# Exploring a minibinder against an Oscillatoriales synthase

The target is isopropylmalate/homocitrate/citramalate synthase from Oscillatoriales.

Target sequence: MELNDFLYPGYKYRGKATIENIAFDAKLQQFAQRINIIAGLHTGGKLSSQESYDRIKSSWKEVEVARQELGINKSR

Starting binder: SLSPEEFFKKLYEKVSKFYEDNKDKLTEKDLKRAKKSIEFLGNTFDDLIEDIEEFSGDEELKESLSNIRDTGLEKLLQKVKEAIKKASQ

In silico complex, binder last:
């Protein structure tokens, strides 16, 4: 996987085409965008390391909620 | 660099295309799940708009994302709601 695939989320979705999986892909892509923003702010000195960690932790919790609400742990 | 507007516009187009391509295969239960997933996508747009507001302050981008949500997502949600209504008859 090239770094460009990671930096440009949403370029290509190749998983099973259910609407729940596409919605979860949306959340994963929003999560990736938020992590990129947080990393840039930390590098630029606008967020402390603790603030960055707390925001990443909160963002991961949102992914967990998405998985549960969309039923991602279920077989099709 | 990444454009959040372009990113979420394409993501929204993906969801819309999936629905249009598969709507004949979706049961009433599938449609209700689709409705819930589209509503979750709307919440994801709100989260992104909040991130931009807090970290970027780019009001033009915030407005653009809001317009995509209000015109694109709302129309798709209406289509799915109508499909649920027909399936329940």
């Amino acid at each position: 996987m090239e770094l460009n695939d990671f930096l440009y989320p949403g370029y290509k979705y190749r998983g099973k085409a259910t609407i729940e999986n596409i919605a979860f892909d949306a959340k994963l892509q929003q999560f990736a965008q938020r992590i990129n923003i947080i990393a840039g702010l930390h590098t630029g000195g606008k967020l402390s390391s603790q603030e960055s960690y707390d925001r990443i932790k909160s963002s991961w919790k949102e992914v967990e909620v998405a998985r549960q609400e969309l039923g991602i742990n279920k077989s099709r | 660099s990444l454009s959040p507007e372009e990113f979420f516009k394409k993501l929204y187009e993906k969801v819309s295309k999936f629905y249009e391509d598969n709507k004949d295969k979706l049961t009433e239960k599938d449609l209700k799940r689709a409705k819930k997933s589209i509503e979750f996508l709307g919440n994801t747009f709100d989260d992104l708009i909040e991130d931009i507001e807090e970290f970027s302050g780019d009001e033009e981008l915030k407005e653009s994302l809001s317009n995509i949500r209000d015109t694109g997502l709302e129309k798709l949600l209406q289509k799915v709601k109508e499909a649920i209504k027909k399936a329940s008859q």

All structures here are computed, and every effect on binding is judged from those models rather than measured.

## Step 1: D51E

Problem: The starting binder cannot be placed reliably on the target, so D51 in its second helix has no known partners. What does the longer acid of D51E do?

Solution: It is expected to reduce affinity and is dropped. The placement stays uncertain, so contacts cannot explain why.

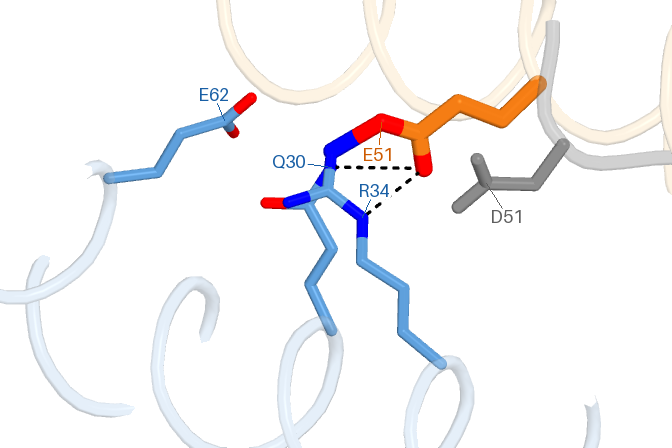
D51E near target Q30, R34 and E62, with the old side chain gray, the new one orange and target residues blue. Dashes in these pictures mark polar contacts in a single prediction; the text follows the consensus of the predictions, so the two can differ.

## Step 2: T44Q

Problem: Binder T44, also in helix 2, likewise has no dependable contacts. How does T44Q, a longer polar side chain, fare?

Solution: The variant is a poorer predicted binder, and the starting design stands. Again the model is too uncertain to suggest a cause.

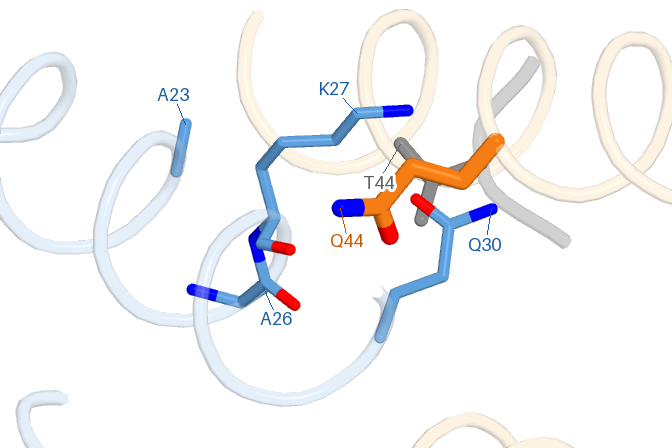
T44Q with target A23, A26, K27 and Q30.

## Step 3: P4I

Problem: Binder P4 lies near the beginning of helix 1, its partners unknown. What follows from P4I?

Solution: The replacement is expected to enhance affinity greatly and gives the best design so far. The binder now takes a defined position, with I4 just grazing target Q29 and Q33. Such light contact hardly explains the gain, so replacing proline may act through the shape of the helix.

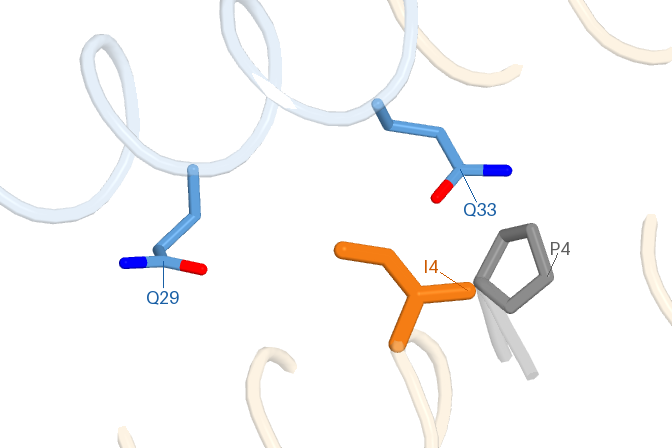
P4I with target Q29 and Q33.

## Step 4: I38M and F40V

Problem: In binder helix 2, I38 brushes target I19, while F40 rests against target A66, E69 and L70. What happens with I38M and F40V together?

Solution: The pair is predicted to be advantageous, and both are kept. M38 makes no lasting contact, and V40 sits against target A23 and L70. Binder K36 loses a hydrogen bond to the backbone of target E69. Compact valine may fit this largely nonpolar patch better, though neither replacement is tested alone.

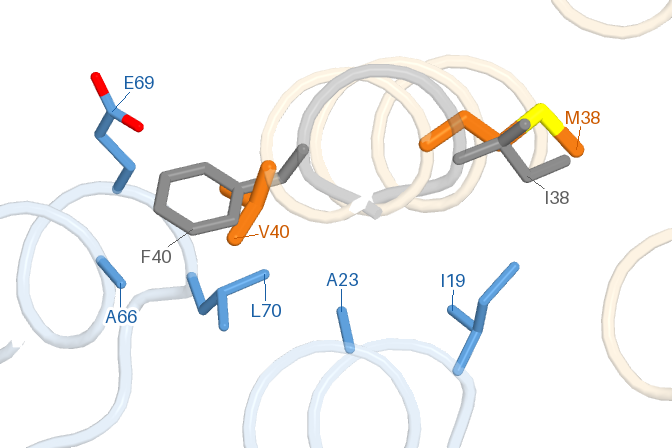
F40V and I38M with target I19, A23, A66, E69 and L70.

## Step 5: D47E and F55N

Problem: In binder helix 2, D47 forms a salt bridge with target K27, touches Q30 and lies near the negative E62. Binder F55 covers target I37, L41 and R55. How do D47E and F55N fare?

Solution: They are predicted to be severely damaging and are discarded. E47 keeps the same partners, but N55 reaches only target I37. The binder moves, and its E54 loses a salt bridge to target R55. Lost hydrophobic coverage at position 55 is a plausible cause, although D47E may contribute.

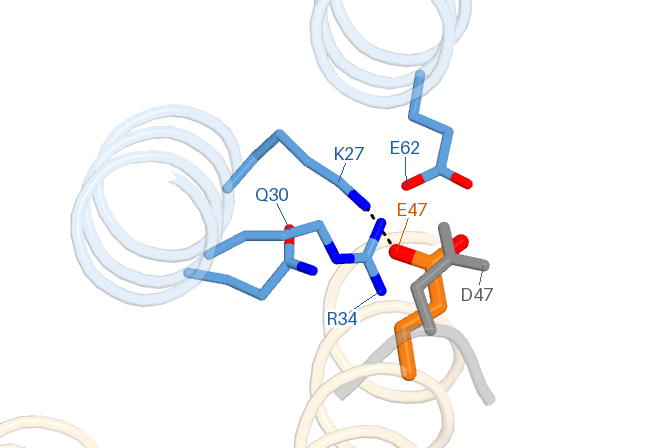
D47E with target K27, Q30, R34 and E62.

## Step 6: D47A

Problem: Binder D47 still touches target Q30, attracted by K27 and close to the like charge of E62. What if D47A removes its charge?

Solution: The result is a better predicted binder and is carried forward. A47 gives up the salt bridge but stays against target Q30. The cost of holding an acid near target E62, partly away from water, may outweigh what the bridge offers.

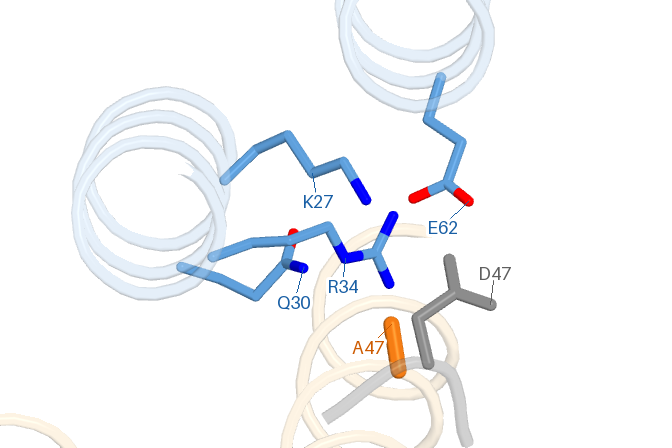
D47A with target K27, Q30, R34 and E62.

## Step 7: V40T

Problem: In the best design so far, V40 leans on target L70. What does V40T, similar in size but polar, do?

Solution: It is expected to reduce affinity, so valine stays. T40 touches target A66 and L70 and even hydrogen-bonds to E69. That bond probably fails to repay the cost of putting a hydroxyl among nonpolar side chains.

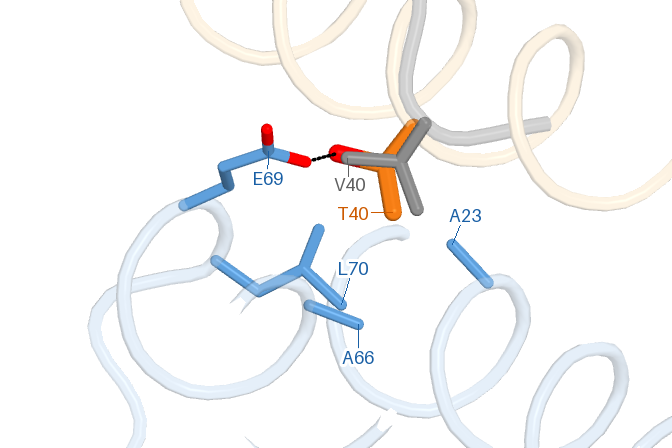
V40T with target A23, A66, E69 and L70.

## Step 8: R33Y

Problem: Binder R33, in helix 2, lies against target K16. How does the aromatic replacement R33Y fare?

Solution: It yields a much poorer predicted binder and is rejected. Y33 only skims target E20 and L70, and the binder changes position. A rigid, neutral ring may suit the surroundings of acidic E20 less well than flexible, positive arginine.

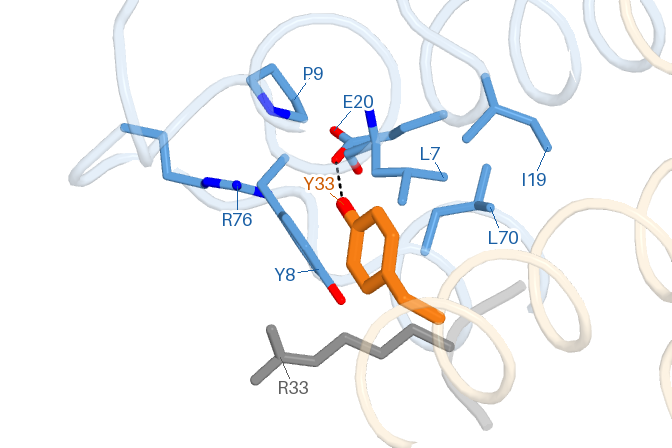
R33Y with target residues including P9, I19, E20 and L70.

## Step 9: F7L and L48I

Problem: Binder F7, in helix 1, rests on target Q29, and binder L48, in helix 2, lightly meets target Q30 and Q33. What comes of F7L with L48I?

Solution: Together they are expected to reduce affinity sharply, and neither is kept. I48 touches target Q30, but L7 has no stable partner. The binder shifts, gaining contacts with target E20, L41 and K46 while its F8 leaves target A26 and its L11 leaves I22 and A26. Loosening of helix 1 may explain the loss, with either replacement responsible.

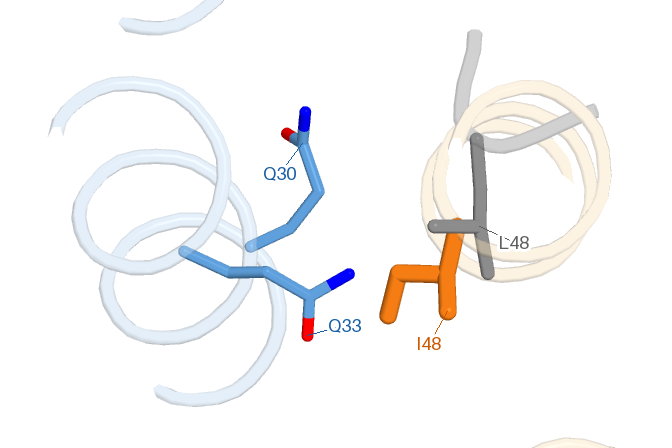
L48I with target Q30 and Q33.

## Step 10: K36E

Problem: Binder K36, in helix 2, lies along target E69. What does the charge reversal K36E do?

Solution: It is predicted to be highly damaging, so lysine remains. E36 scarcely reaches target E69, while binder S37 gains contact with target E20. Repulsion between E36 and target E69 is the likely reason.

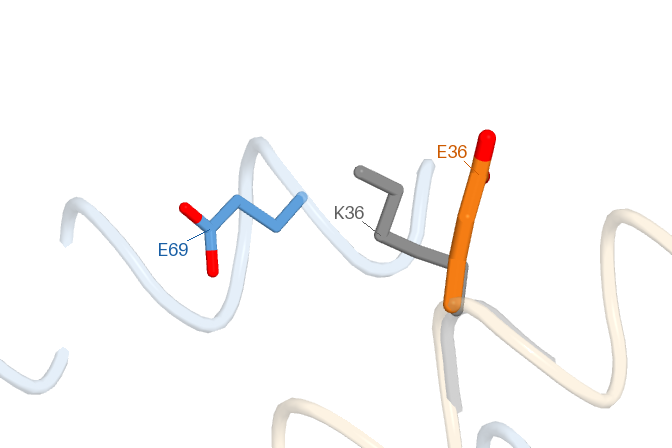
K36E beside target E69, with the old binder overlaid on the new pose.

## Step 11: V40L

Problem: Binder V40 contacts target L70. How does V40L, still nonpolar but larger, compare?

Solution: The variant is a far poorer predicted binder and is set aside. L40 touches target A66 and L70, but the binder moves and its F55 loses target R55. The added bulk may displace helix 2. Together with V40T, this suggests a site suited to something both small and nonpolar.

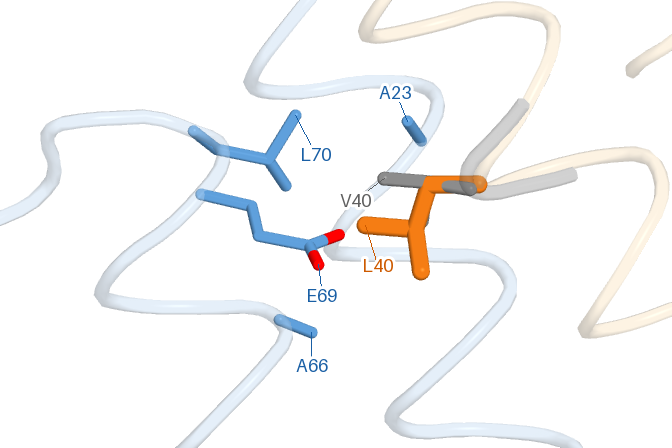
V40L with target A23, A66, E69 and L70.

## Step 12: L11Y and S37A

Problem: Binder L11, in helix 1, sits against target I22 and A26, and binder S37, in helix 2, against target I19. What do L11Y and S37A do?

Solution: They are expected to enhance affinity, and both join the best design so far. Y11 keeps the old partners and adds packing and a hydrogen bond with target D25. A37 stays on target I19, and binder F8 trades target A26 for Q29 and Q30. Tyrosine plausibly suits a nonpolar patch with an acidic rim, and alanine favors helices, but their contributions are not separated here.

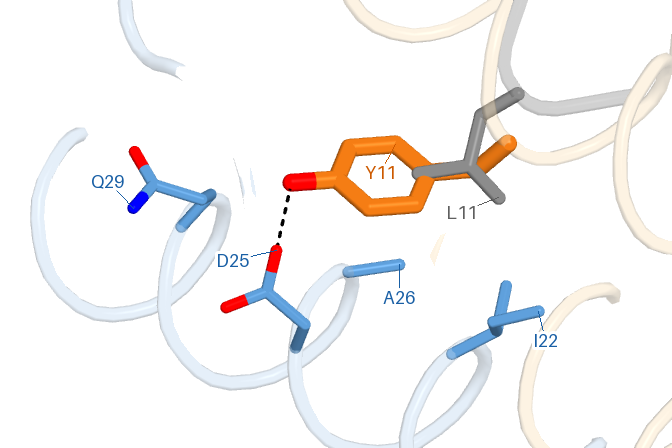
L11Y with target I22, D25, A26 and Q29, the old binder overlaid on the new pose.

## Step 13: F55Y

Problem: Binder F55 covers target I37, L41 and R55. What does the hydroxyl added by F55Y change?

Solution: It is predicted to be tolerated, with no clear gain, so F55 stays. Y55 retains target I37 and L41 and hydrogen-bonds to R55. The preserved hydrophobic contact probably matters more than the new bond.

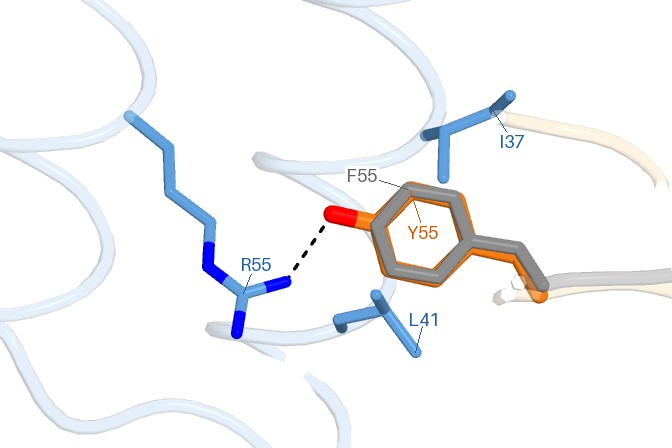
F55Y with target I37, L41 and R55.

## Step 14: D70G

Problem: Binder D70, in helix 3, has no persistent contact with the target. What is the effect of D70G?

Solution: Predicted affinity is about unchanged, and D70 is retained. G70 also lacks a partner. The binder shifts and exchanges some contacts around target A26, Q29 and Q30, changes that appear to balance out.

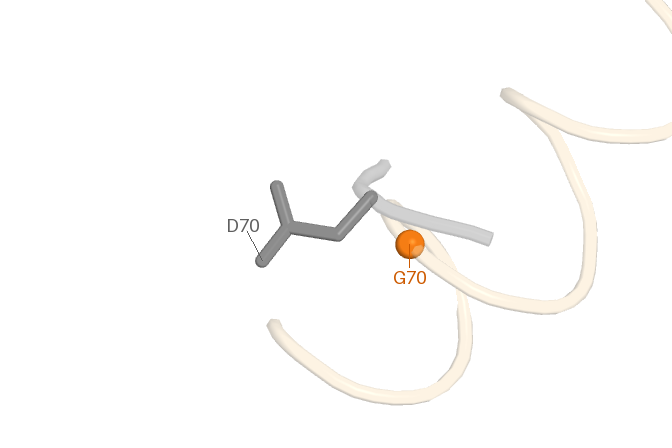
D70G, with no target residue near enough to draw.

## Step 15: F55L

Problem: Binder F55 meets target I37, L41 and R55 with an aromatic ring. How does aliphatic F55L compare?

Solution: The variant is a comparable predicted binder and is not adopted. L55 loses target R55 but holds I37 and L41, while some helix 1 contacts rearrange. Covering those two nonpolar residues seems to matter more than having a ring.

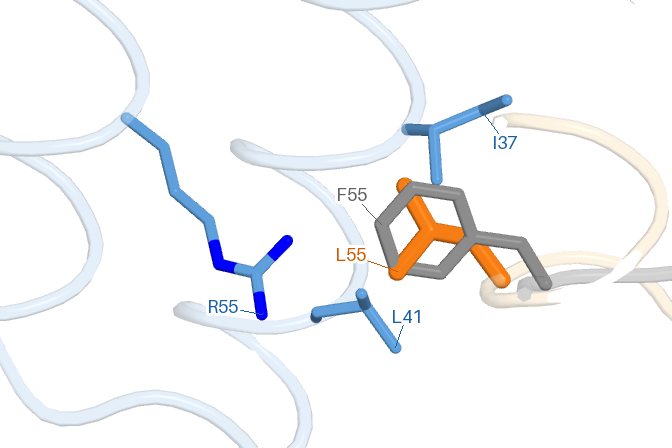
F55L with target I37, L41 and R55.

## Step 16: F8N and F18I

Problem: In binder helix 1, F8 lies across target Q29 and Q30, and F18 touches target I19. What follows from F8N with F18I?

Solution: The pair is predicted to be damaging and is dropped. N8 makes no lasting contact, I18 only grazes target L7 and I22, and the binder moves. The smaller side chains probably leave helix 1 less well seated, though their separate effects are unknown.

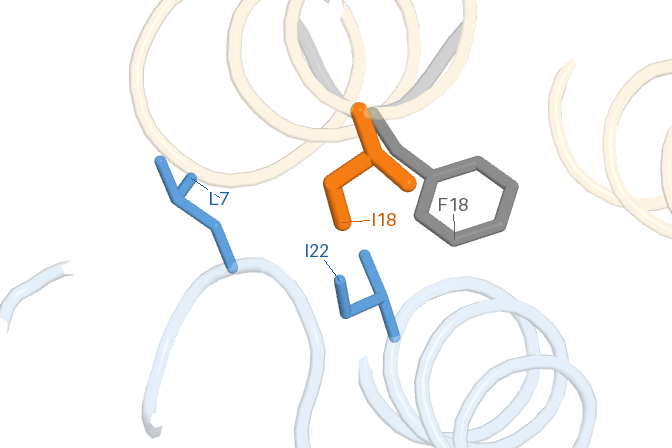
F18I with target L7 and I22, the old binder overlaid on the new pose.

## Step 17: L41I and F55P

Problem: In helix 2, binder L41 brushes target A26, while binder F55 covers target I37, L41 and R55. How do L41I and F55P fare?

Solution: They are expected to reduce affinity greatly, and neither is kept. I41 meets target A23, while P55 hardly reaches target L41. Binder F8 loses target Q30, and binder F18 loses target I19. Proline likely uncovers the hydrophobic patch and strains the helix, although L41I may share the blame.

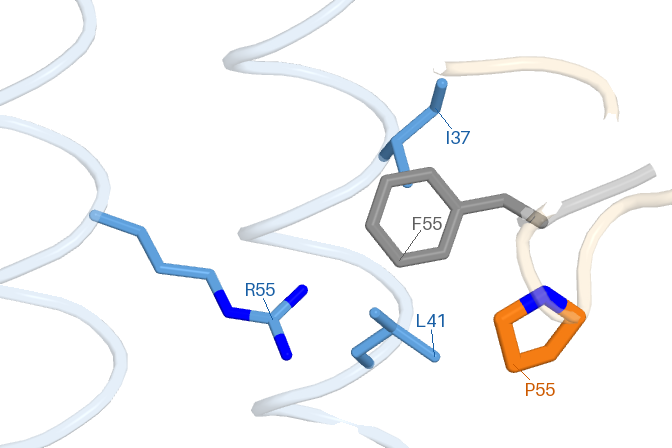
F55P with target I37, L41 and R55.

## Step 18: L2E and Y11L

Problem: Binder L2, in a loop, has no regular partner, while binder Y11 touches target I22, D25 and A26 and hydrogen-bonds to D25. What do L2E and Y11L do?

Solution: They give a poorer predicted binder and are discarded. E2 makes no stable contact, L11 keeps only target A26, and binder V15 and L48 lose target I19 and Q30, respectively. This supports a role for tyrosine, though an effect of L2E cannot be excluded.

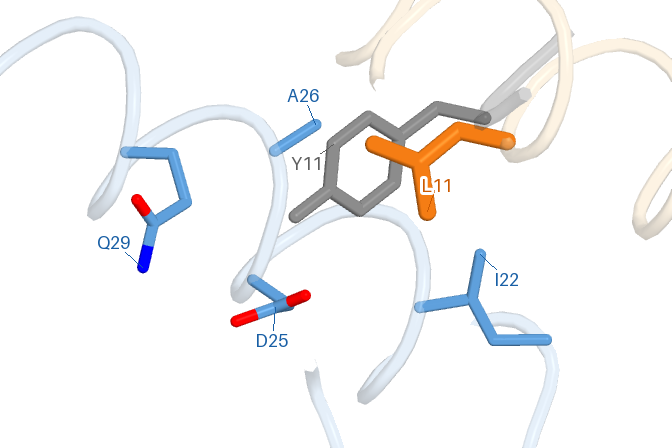
Y11L with target I22, D25, A26 and Q29.

## Step 19: F7K and A34L

Problem: Binder F7 rests on target Q29, and binder A34, in helix 2, just reaches target I19. What happens with F7K and A34L?

Solution: The pair is predicted to be tolerated, without enough difference to be adopted. K7 touches and hydrogen-bonds to target Q29, and L34 settles on target I19. Binder D51 gains a hydrogen bond to target Q30, while binder F8 exchanges target Q29 and Q30 for A26. Gains and losses may cancel.

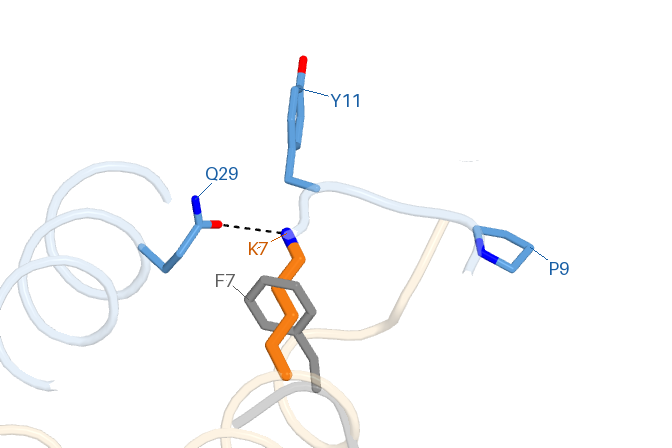
F7K with target P9, Y11 and Q29.

## The final design

The best design overall carries P4I, L11Y, S37A, I38M, F40V and D47A. It is a far better predicted binder than the start, with a confidently modelled interface.

Final binder: SLSIEEFFKKYYEKVSKFYEDNKDKLTEKDLKRAKKAMEVLGNTFDALIEDIEEFSGDEELKESLSNIRDTGLEKLLQKVKEAIKKASQ

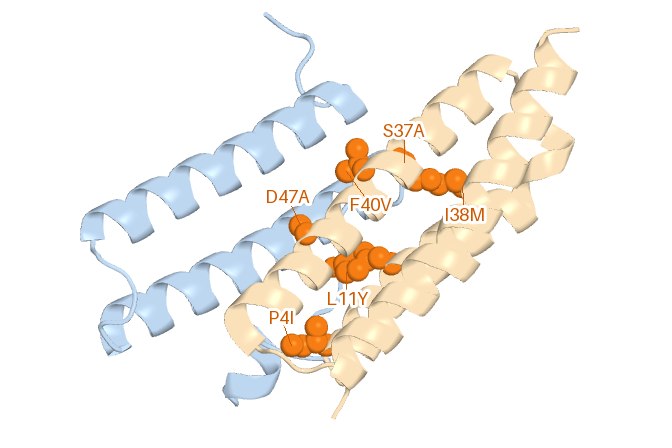
The final complex, with the target pale blue, the binder pale orange and side chains that differ from the start as orange spheres.

## What the predictions favor

The predictions favor a largely nonpolar face formed by two binder helices. On helix 1, they prefer isoleucine to proline at position 4. Binder F7 and F8 lie on target Q29, binder V15 and F18 cover target I19, and tyrosine at position 11 appears well suited to target I22, D25 and A26.

On helix 2, they favor small, nonpolar valine at position 40, facing target A23, A66 and L70, and alanine over aspartate at position 47. Position 55 accepts phenylalanine, tyrosine or leucine against target I37 and L41. Binder R33, D51 and E54 form salt bridges with target E20, R34 and R55, respectively.

The models disfavor threonine or leucine at binder position 40, glutamate at 36 and tyrosine at 33. Paired replacements also caution against asparagine or proline at 55 and against removing the rings at 8 and 18 together. An extra hydrogen bond or salt bridge does not by itself ensure higher predicted affinity.